Interviewer: The target is a PAS fold from Ekhidna, with the sequence: MEPHLDIDKLNDAYIEGEESYQLFIEPLEVGVGVYNSNASPIACNPAAYKLLGLSKEQFMGNTAMDPYWKVTHADGSKFETYDFPIVEVITSYKPKLGVIMGVSRPLLNDKVWLEVNTHPVLNADGTIHYVFCTYKDITEKFNESLD

The starting minibinder is: GYRRRLIELSYKGMELAEKIVKGDKEAEKEFERLAEEVKELIKEIPNERLRRELMRDHEKVMRMFKYYQENKDKALFLSVVFDYFELIIEKMKQ

The predicted pose of the binder on its target:
Amino acid sequence: MEPHLDIDKLNDAYIEGEESYQLFIEPLEVGVGVYNSNASPIACNPAAYKLLGLSKEQFMGNTAMDPYWKVTHADGSKFETYDFPIVEVITSYKPKLGVIMGVSRPLLNDKVWLEVNTHPVLNADGTIHYVFCTYKDITEKFNESLD
Amino acid sequence: GYRRRLIELSYKGMELAEKIVKGDKEAEKEFERLAEEVKELIKEIPNERLRRELMRDHEKVMRMFKYYQENKDKALFLSVVFDYFELIIEKMKQ
Repeated sequence: MEPHLDIDKLNDAYIEGEESYQLFIEPLEVGVGVYNSNASPIACNPAAYKLLGLSKEQFMGNTAMDPYWKVTHADGSKFETYDFPIVEVITSYKPKLGVIMGVSRPLLNDKVWLEVNTHPVLNADGTIHYVFCTYKDITEKFNESLD
Repeated sequence: GYRRRLIELSYKGMELAEKIVKGDKEAEKEFERLAEEVKELIKEIPNERLRRELMRDHEKVMRMFKYYQENKDKALFLSVVFDYFELIIEKMKQ
């Protein structure tokens, strides 16, 4: 069983600079996206942007909101902007865990189901330093739960 | 009834959001009053699931309003407010 992503180690790698945190997240099978306090992406790994059906440039270029019109809840309803866990985290300062996200990937002509966990990392004064998300592919598990 | 009034308030709410990002302080006060009336009208929706979901969404929108007042992210504020009110309009017209 692989260990859970260690927030303290990710933060340490982030503090050491871009090369350090990129080396840390690059090989992970779980998707990782790192965002600043304005919800702008500042790092990602291949698992993350491939699971979202995006190029790295699309993930990092702040166009992620455009693909969100293709994101659904488990019941098939559309994700509104305020449903995205990154938006909840930057407005509440609390983790948002276990979010189920159905992503239609038009270039691949398929759909994947993700479990998204989103964590704020706070400065000493309680403001957001950065936010990170993990994206786990649960498509097989989700499909098995349907009759 | 509540359906027509919610639709009217939703269009007004989007108009107010545009004024707010342009610095209109009176529009901020009007938005708060409008949001309170919307909240009360949601309680009149017979469908329990829809009522509960829209109330939860209302709370998210008001947290975004506070976030906007502190961080001035105009695009995110407008996106959140428009998504919310457009959803209300859609549900009330069904």

All structures and binding effects here are model predictions, not experimental findings.

The first candidate is Y84K, in the binder's helix 4, where the tyrosine rests against target Y82. What happens?

Designer: The modelled interaction gets much weaker, and the binder has no reliable placement. Lysine is probably a poor substitute for a ring against that aromatic side chain.

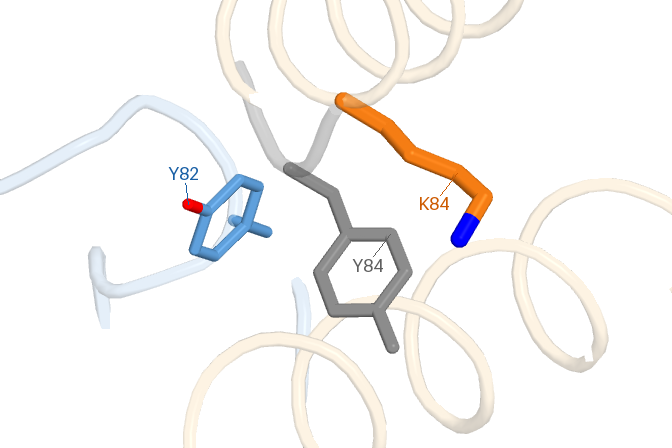
Binder change Y84K beside target Y82, with the old side chain gray, the new one orange and the target residue blue. Here and below, any dashes link polar atoms that lie close in one sampled model; the discussion ignores those that don't recur across predictions.

Interviewer: What about K60N in helix 3? The lysine lies against target Y82 and forms salt bridges with target D83 and E88.

Designer: It is predicted to bind far worse, with no clear docking position. Short, neutral asparagine presumably cannot replace lysine's reach or its attraction to those acids.

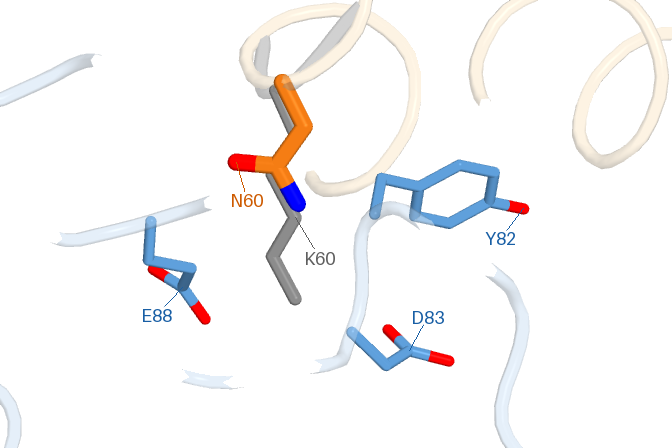
Binder change K60N, overlaid on the earlier pose, with target Y82, D83 and E88.

Interviewer: Next door, binder V61 only grazes target Y82. How does V61I fare?

Designer: By the model, it is much less likely to bind, and the complex is uncertain. So faint a contact doesn't explain this, though space may be tight.

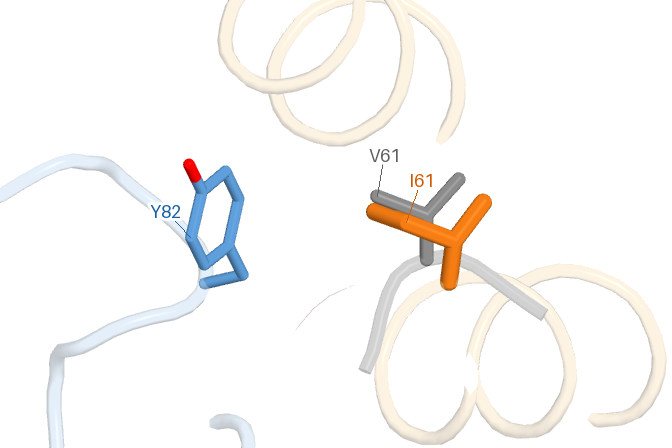
Binder change V61I near target Y82.

Interviewer: In helix 4, binder V80 sits against target T81 and Y82, while binder L87 brushes target E80 and Y82. What do V80W and L87W do together?

Designer: They greatly weaken the modelled interaction, leaving no dependable arrangement. Bulky tryptophans may crowd the interface, but either could be responsible.

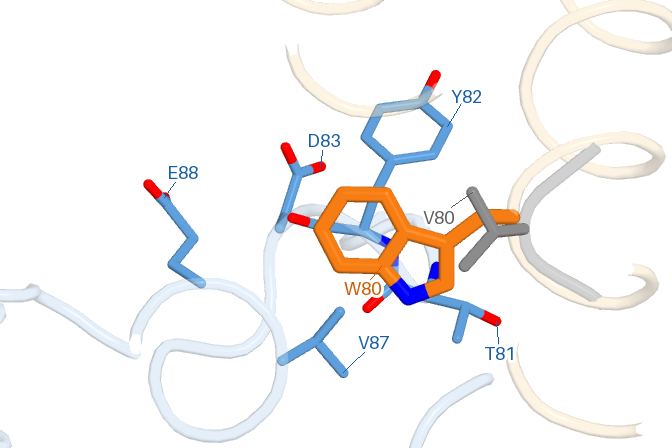
Binder change V80W, overlaid on the earlier pose, with target T81, Y82, D83, V87 and E88.

Interviewer: And V80L with D83N? Beside that same valine, the binder's own D83 hydrogen-bonds to the backbone and side chain of target T81, and touches target Y82 and the similarly charged E80.

Designer: This pair is predicted to bind far worse, and the model cannot place it with confidence. Any relief of charge repulsion seems outweighed, perhaps by altered hydrogen bonds or leucine's size.

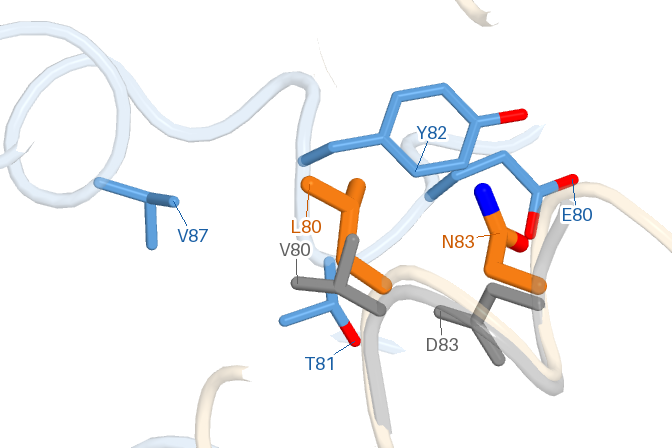
Binder changes V80L and D83N, overlaid on the earlier pose, with target E80, T81, Y82 and V87.

Interviewer: What about Y84F with L87K? The tyrosine leans on target Y82, and the leucine skims target E80 and Y82.

Designer: The modelled interaction gets stronger, and both changes enter the working design. Binder F84 only brushes target Y82, binder K87 lies against target E80, and binder E70 gains a hydrogen bond to target Y93. A positive charge beside the target's acid plausibly helps, though neither change is tested alone.

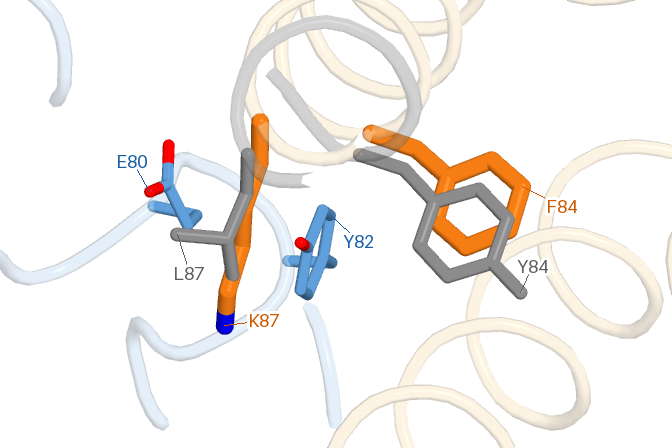
Binder changes Y84F and L87K with target E80 and Y82.

Interviewer: Next come K60Y and V61M. The lysine touches target Y82 and E88 and pairs with the charges of target D83 and E88; the valine hardly reaches target Y82.

Designer: That candidate is far less likely to bind, by the model, and has no settled position. As with K60N, losing the positive charge may matter, but methionine could contribute too.

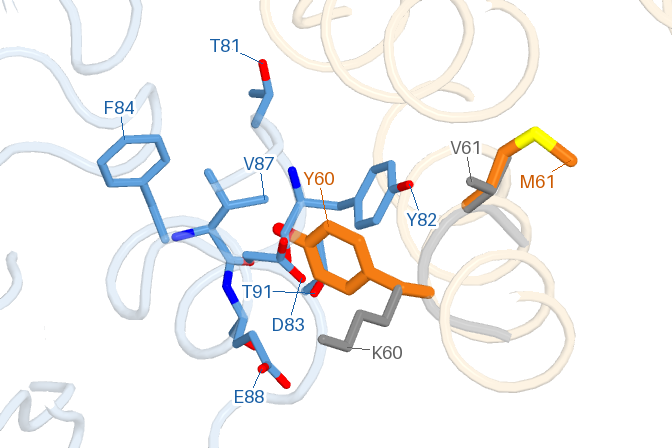
Binder changes K60Y and V61M, overlaid on the earlier pose, with target residues including Y82, D83 and E88.

Interviewer: In helix 4, binder S79 contacts target T81, and binder K87 contacts target E80. How do S79N and K87Y fare?

Designer: Predicted binding is much worse, with no trustworthy complex to inspect. Removing the charge beside target E80 is a plausible cause, although this pair cannot separate the changes.

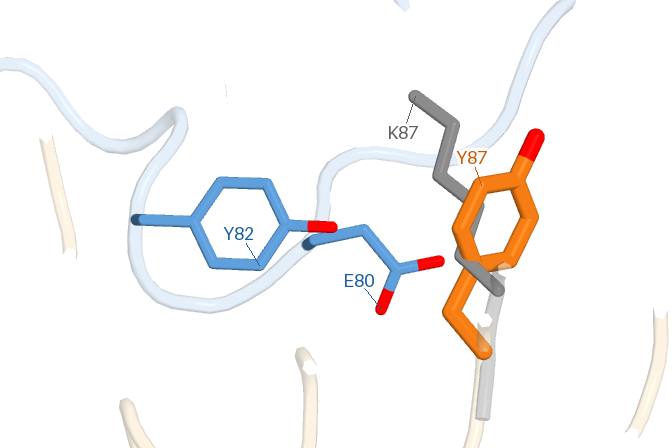
Binder change K87Y with target E80 and Y82.

Interviewer: What about binder D83A alone? The aspartate sits near target E80, hydrogen-bonds to target T81 and touches target Y82.

Designer: The modelled interaction becomes far weaker, and its geometry is uncertain. Alanine's side chain cannot hydrogen-bond, which suggests those bonds are worth more than the nearby repulsion costs.

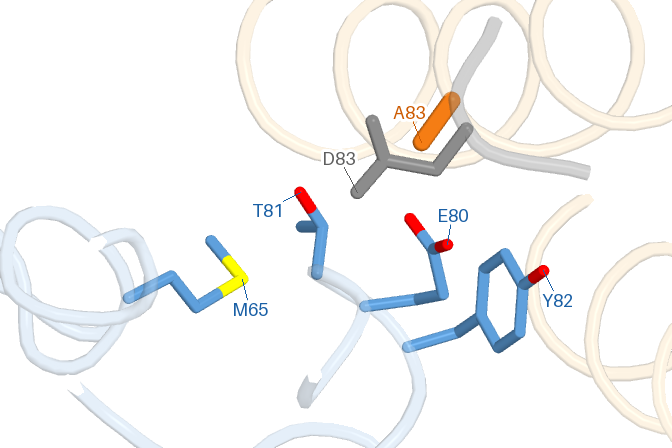
Binder change D83A with target M65, E80, T81 and Y82.

Interviewer: Binder D73, in the loop between helices 3 and 4, scarcely meets target N38. What does D73P do?

Designer: It is predicted to bind better and joins the working design. Proline settles against target N38, and target Y93 gains contact with binder Y67 while losing its hydrogen bond to binder E70. The proline ring may both stiffen the loop and supply a packing surface.

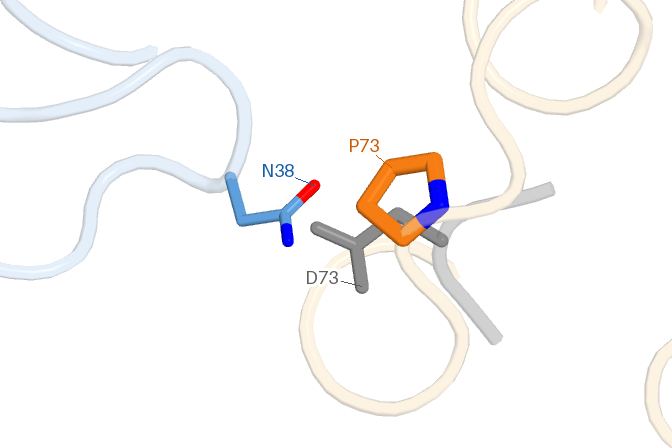
Binder change D73P beside target N38.

Interviewer: And V80I with F84V? In the working design, both old residues rest on target Y82, and the valine also meets target T81.

Designer: By the model, binding is much less likely, and no convincing arrangement emerges. Enlarging one side chain while shrinking the other may spoil the fit around target Y82.

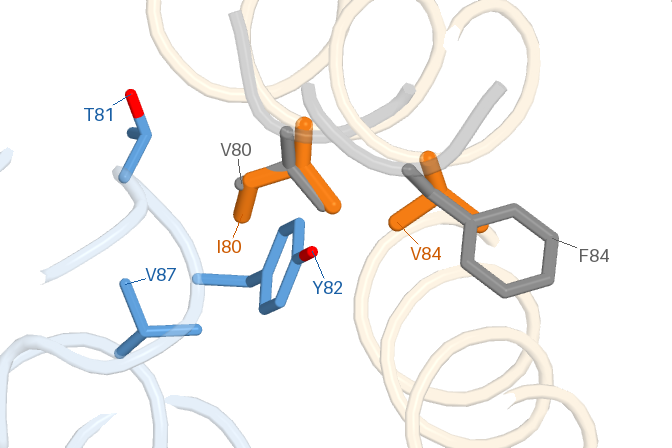
Binder changes V80I and F84V with target T81, Y82 and V87.

Interviewer: Binder E70, in helix 3, now just grazes target Y93. How does E70L compare?

Designer: Predicted binding is about the same, so the working design keeps glutamate. Leucine makes no lasting target contact, suggesting this position contributes little directly.

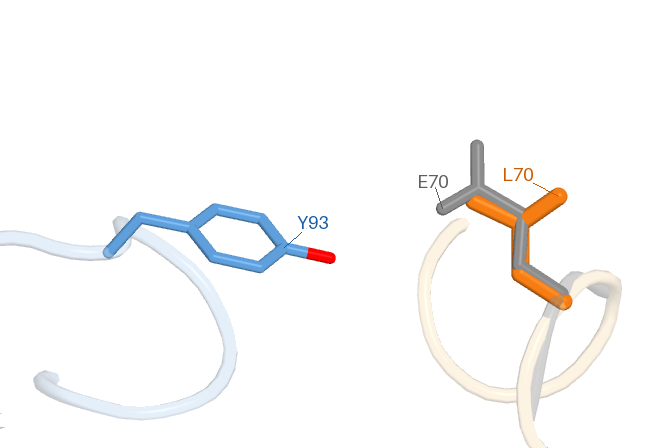
Binder change E70L near target Y93.

Interviewer: What about E70R with S79N? The glutamate brushes target Y93, and the serine sits against target T81.

Designer: The modelled interaction gets stronger, and both are carried forward. Binder R70 has no consistent target contact, while binder N79 stays against target T81, so the contacts don't explain the gain. Added positive charge may suit this acidic target. Asparagine's acceptability here also points toward K87Y as the earlier problem.

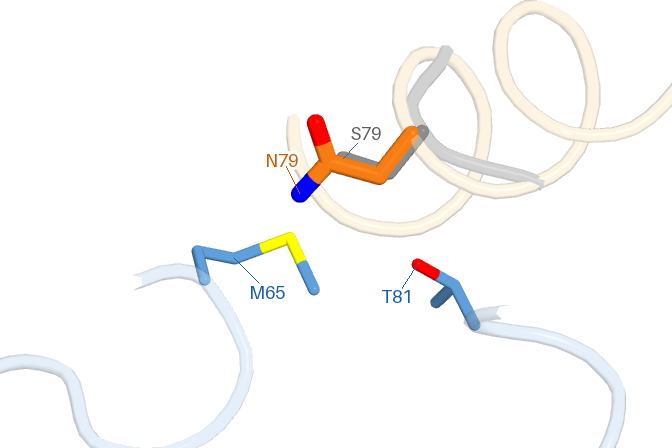
Binder change S79N with target M65 and T81.

Interviewer: In helix 3, binder D57 touches and hydrogen-bonds to target Y82, close to the like charge of target D83. Binder R63 forms a salt bridge with target E88. What follows from D57I and R63S?

Designer: The candidate is predicted to bind worse. Isoleucine still touches target Y82 and serine meets target T91, but the hydrogen bond and salt bridge vanish, which probably accounts for the decline. The packing also shifts: binder M64 gains target I90, binder V61 loses target Y82, and binder Y67 trades target T91 and Y93 for I128.

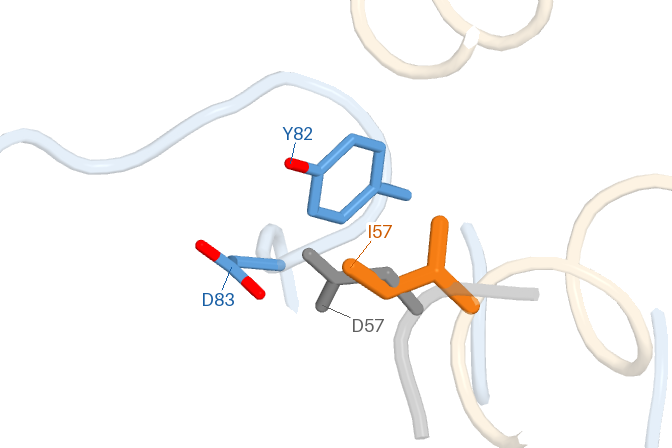
Binder change D57I with target Y82 and D83.

Interviewer: How about Y67M with F84Y? Binder Y67, in helix 3, hydrogen-bonds to the backbone of target S37 and lies against target I90, T91 and Y93. Binder F84 meets target Y82.

Designer: The modelled interaction gets much weaker. Methionine keeps target I90 and T91 but loses S37 and Y93, while binder Y84 still contacts target Y82. Losing the ring and hydroxyl at binder position 67 seems the likelier cause, though it isn't isolated.

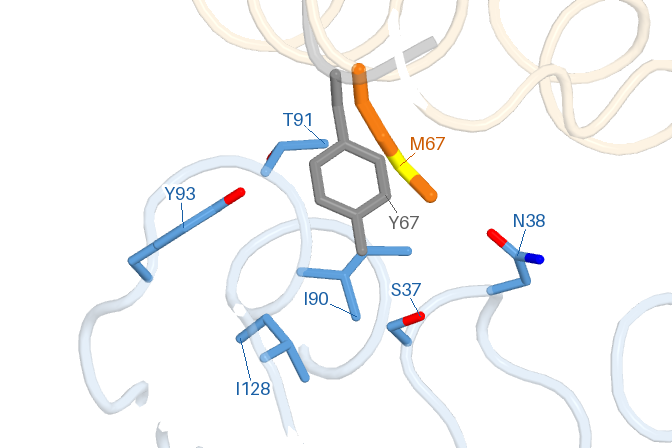
Binder change Y67M with target residues including S37, I90, T91 and Y93.

Interviewer: And F84L alone, replacing the ring that rests on target Y82?

Designer: It is less likely to bind, by the model. Leucine only skims target Y82, suggesting that an aromatic ring fills this space better than a smaller hydrophobic group.

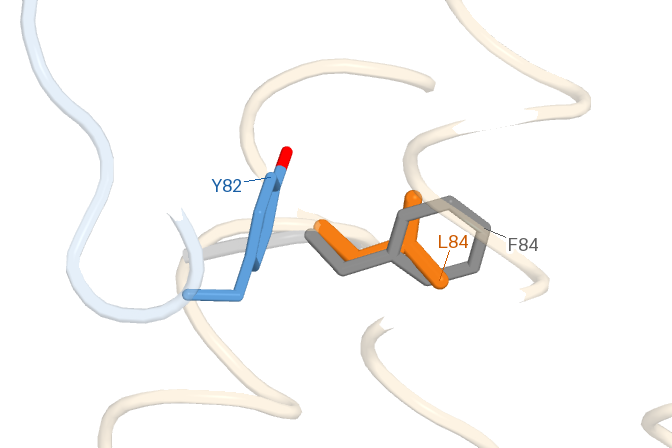
Binder change F84L beside target Y82.

Interviewer: Which design comes out best overall?

Designer: The working design carrying E70R, D73P, S79N, Y84F and L87K. It is predicted to bind far better than the start, with a confidently modelled interface. Its sequence is: GYRRRLIELSYKGMELAEKIVKGDKEAEKEFERLAEEVKELIKEIPNERLRRELMRDHEKVMRMFKYYQRNKPKALFLNVVFDFFEKIIEKMKQ

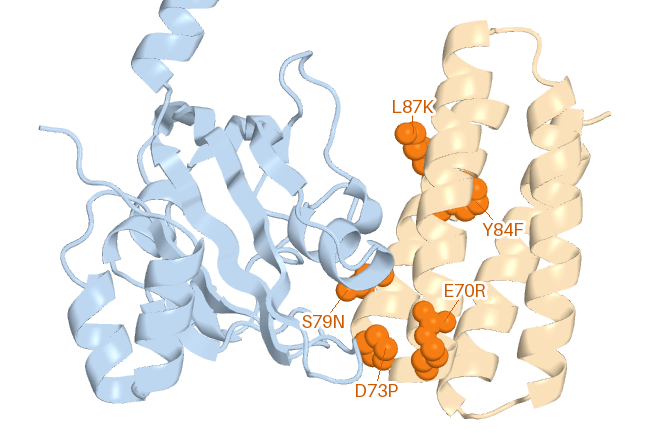
The whole final complex, with the target pale blue, the binder pale orange and side chains that differ from the start as orange spheres.

Interviewer: What does this target want from a binder?

Designer: The predictions favor a close fit around target Y82, supplied by binder D57, K60, V61, V80, D83 and F84. On the binder, that means an aromatic ring at 84 and compact valines at 61 and 80, although 80 only ever changes alongside another position.

They also favor binder K60 and R63 facing the target's D83 and E88 patch, and binder K87 beside target E80. Yet the binder's aspartates at 57 and 83 appear worth keeping despite nearby acids, probably for their hydrogen bonds to target Y82 and T81. Farther along, the model prefers binder Y67, reaching the backbone of target S37 and lying on target I90, T91 and Y93, and a loop proline against target N38.

The changes to avoid, by these predictions, are adding bulk at the binder's valines, removing its interface rings, and giving up its salt bridges or the hydrogen bonds to target S37, T81 and Y82.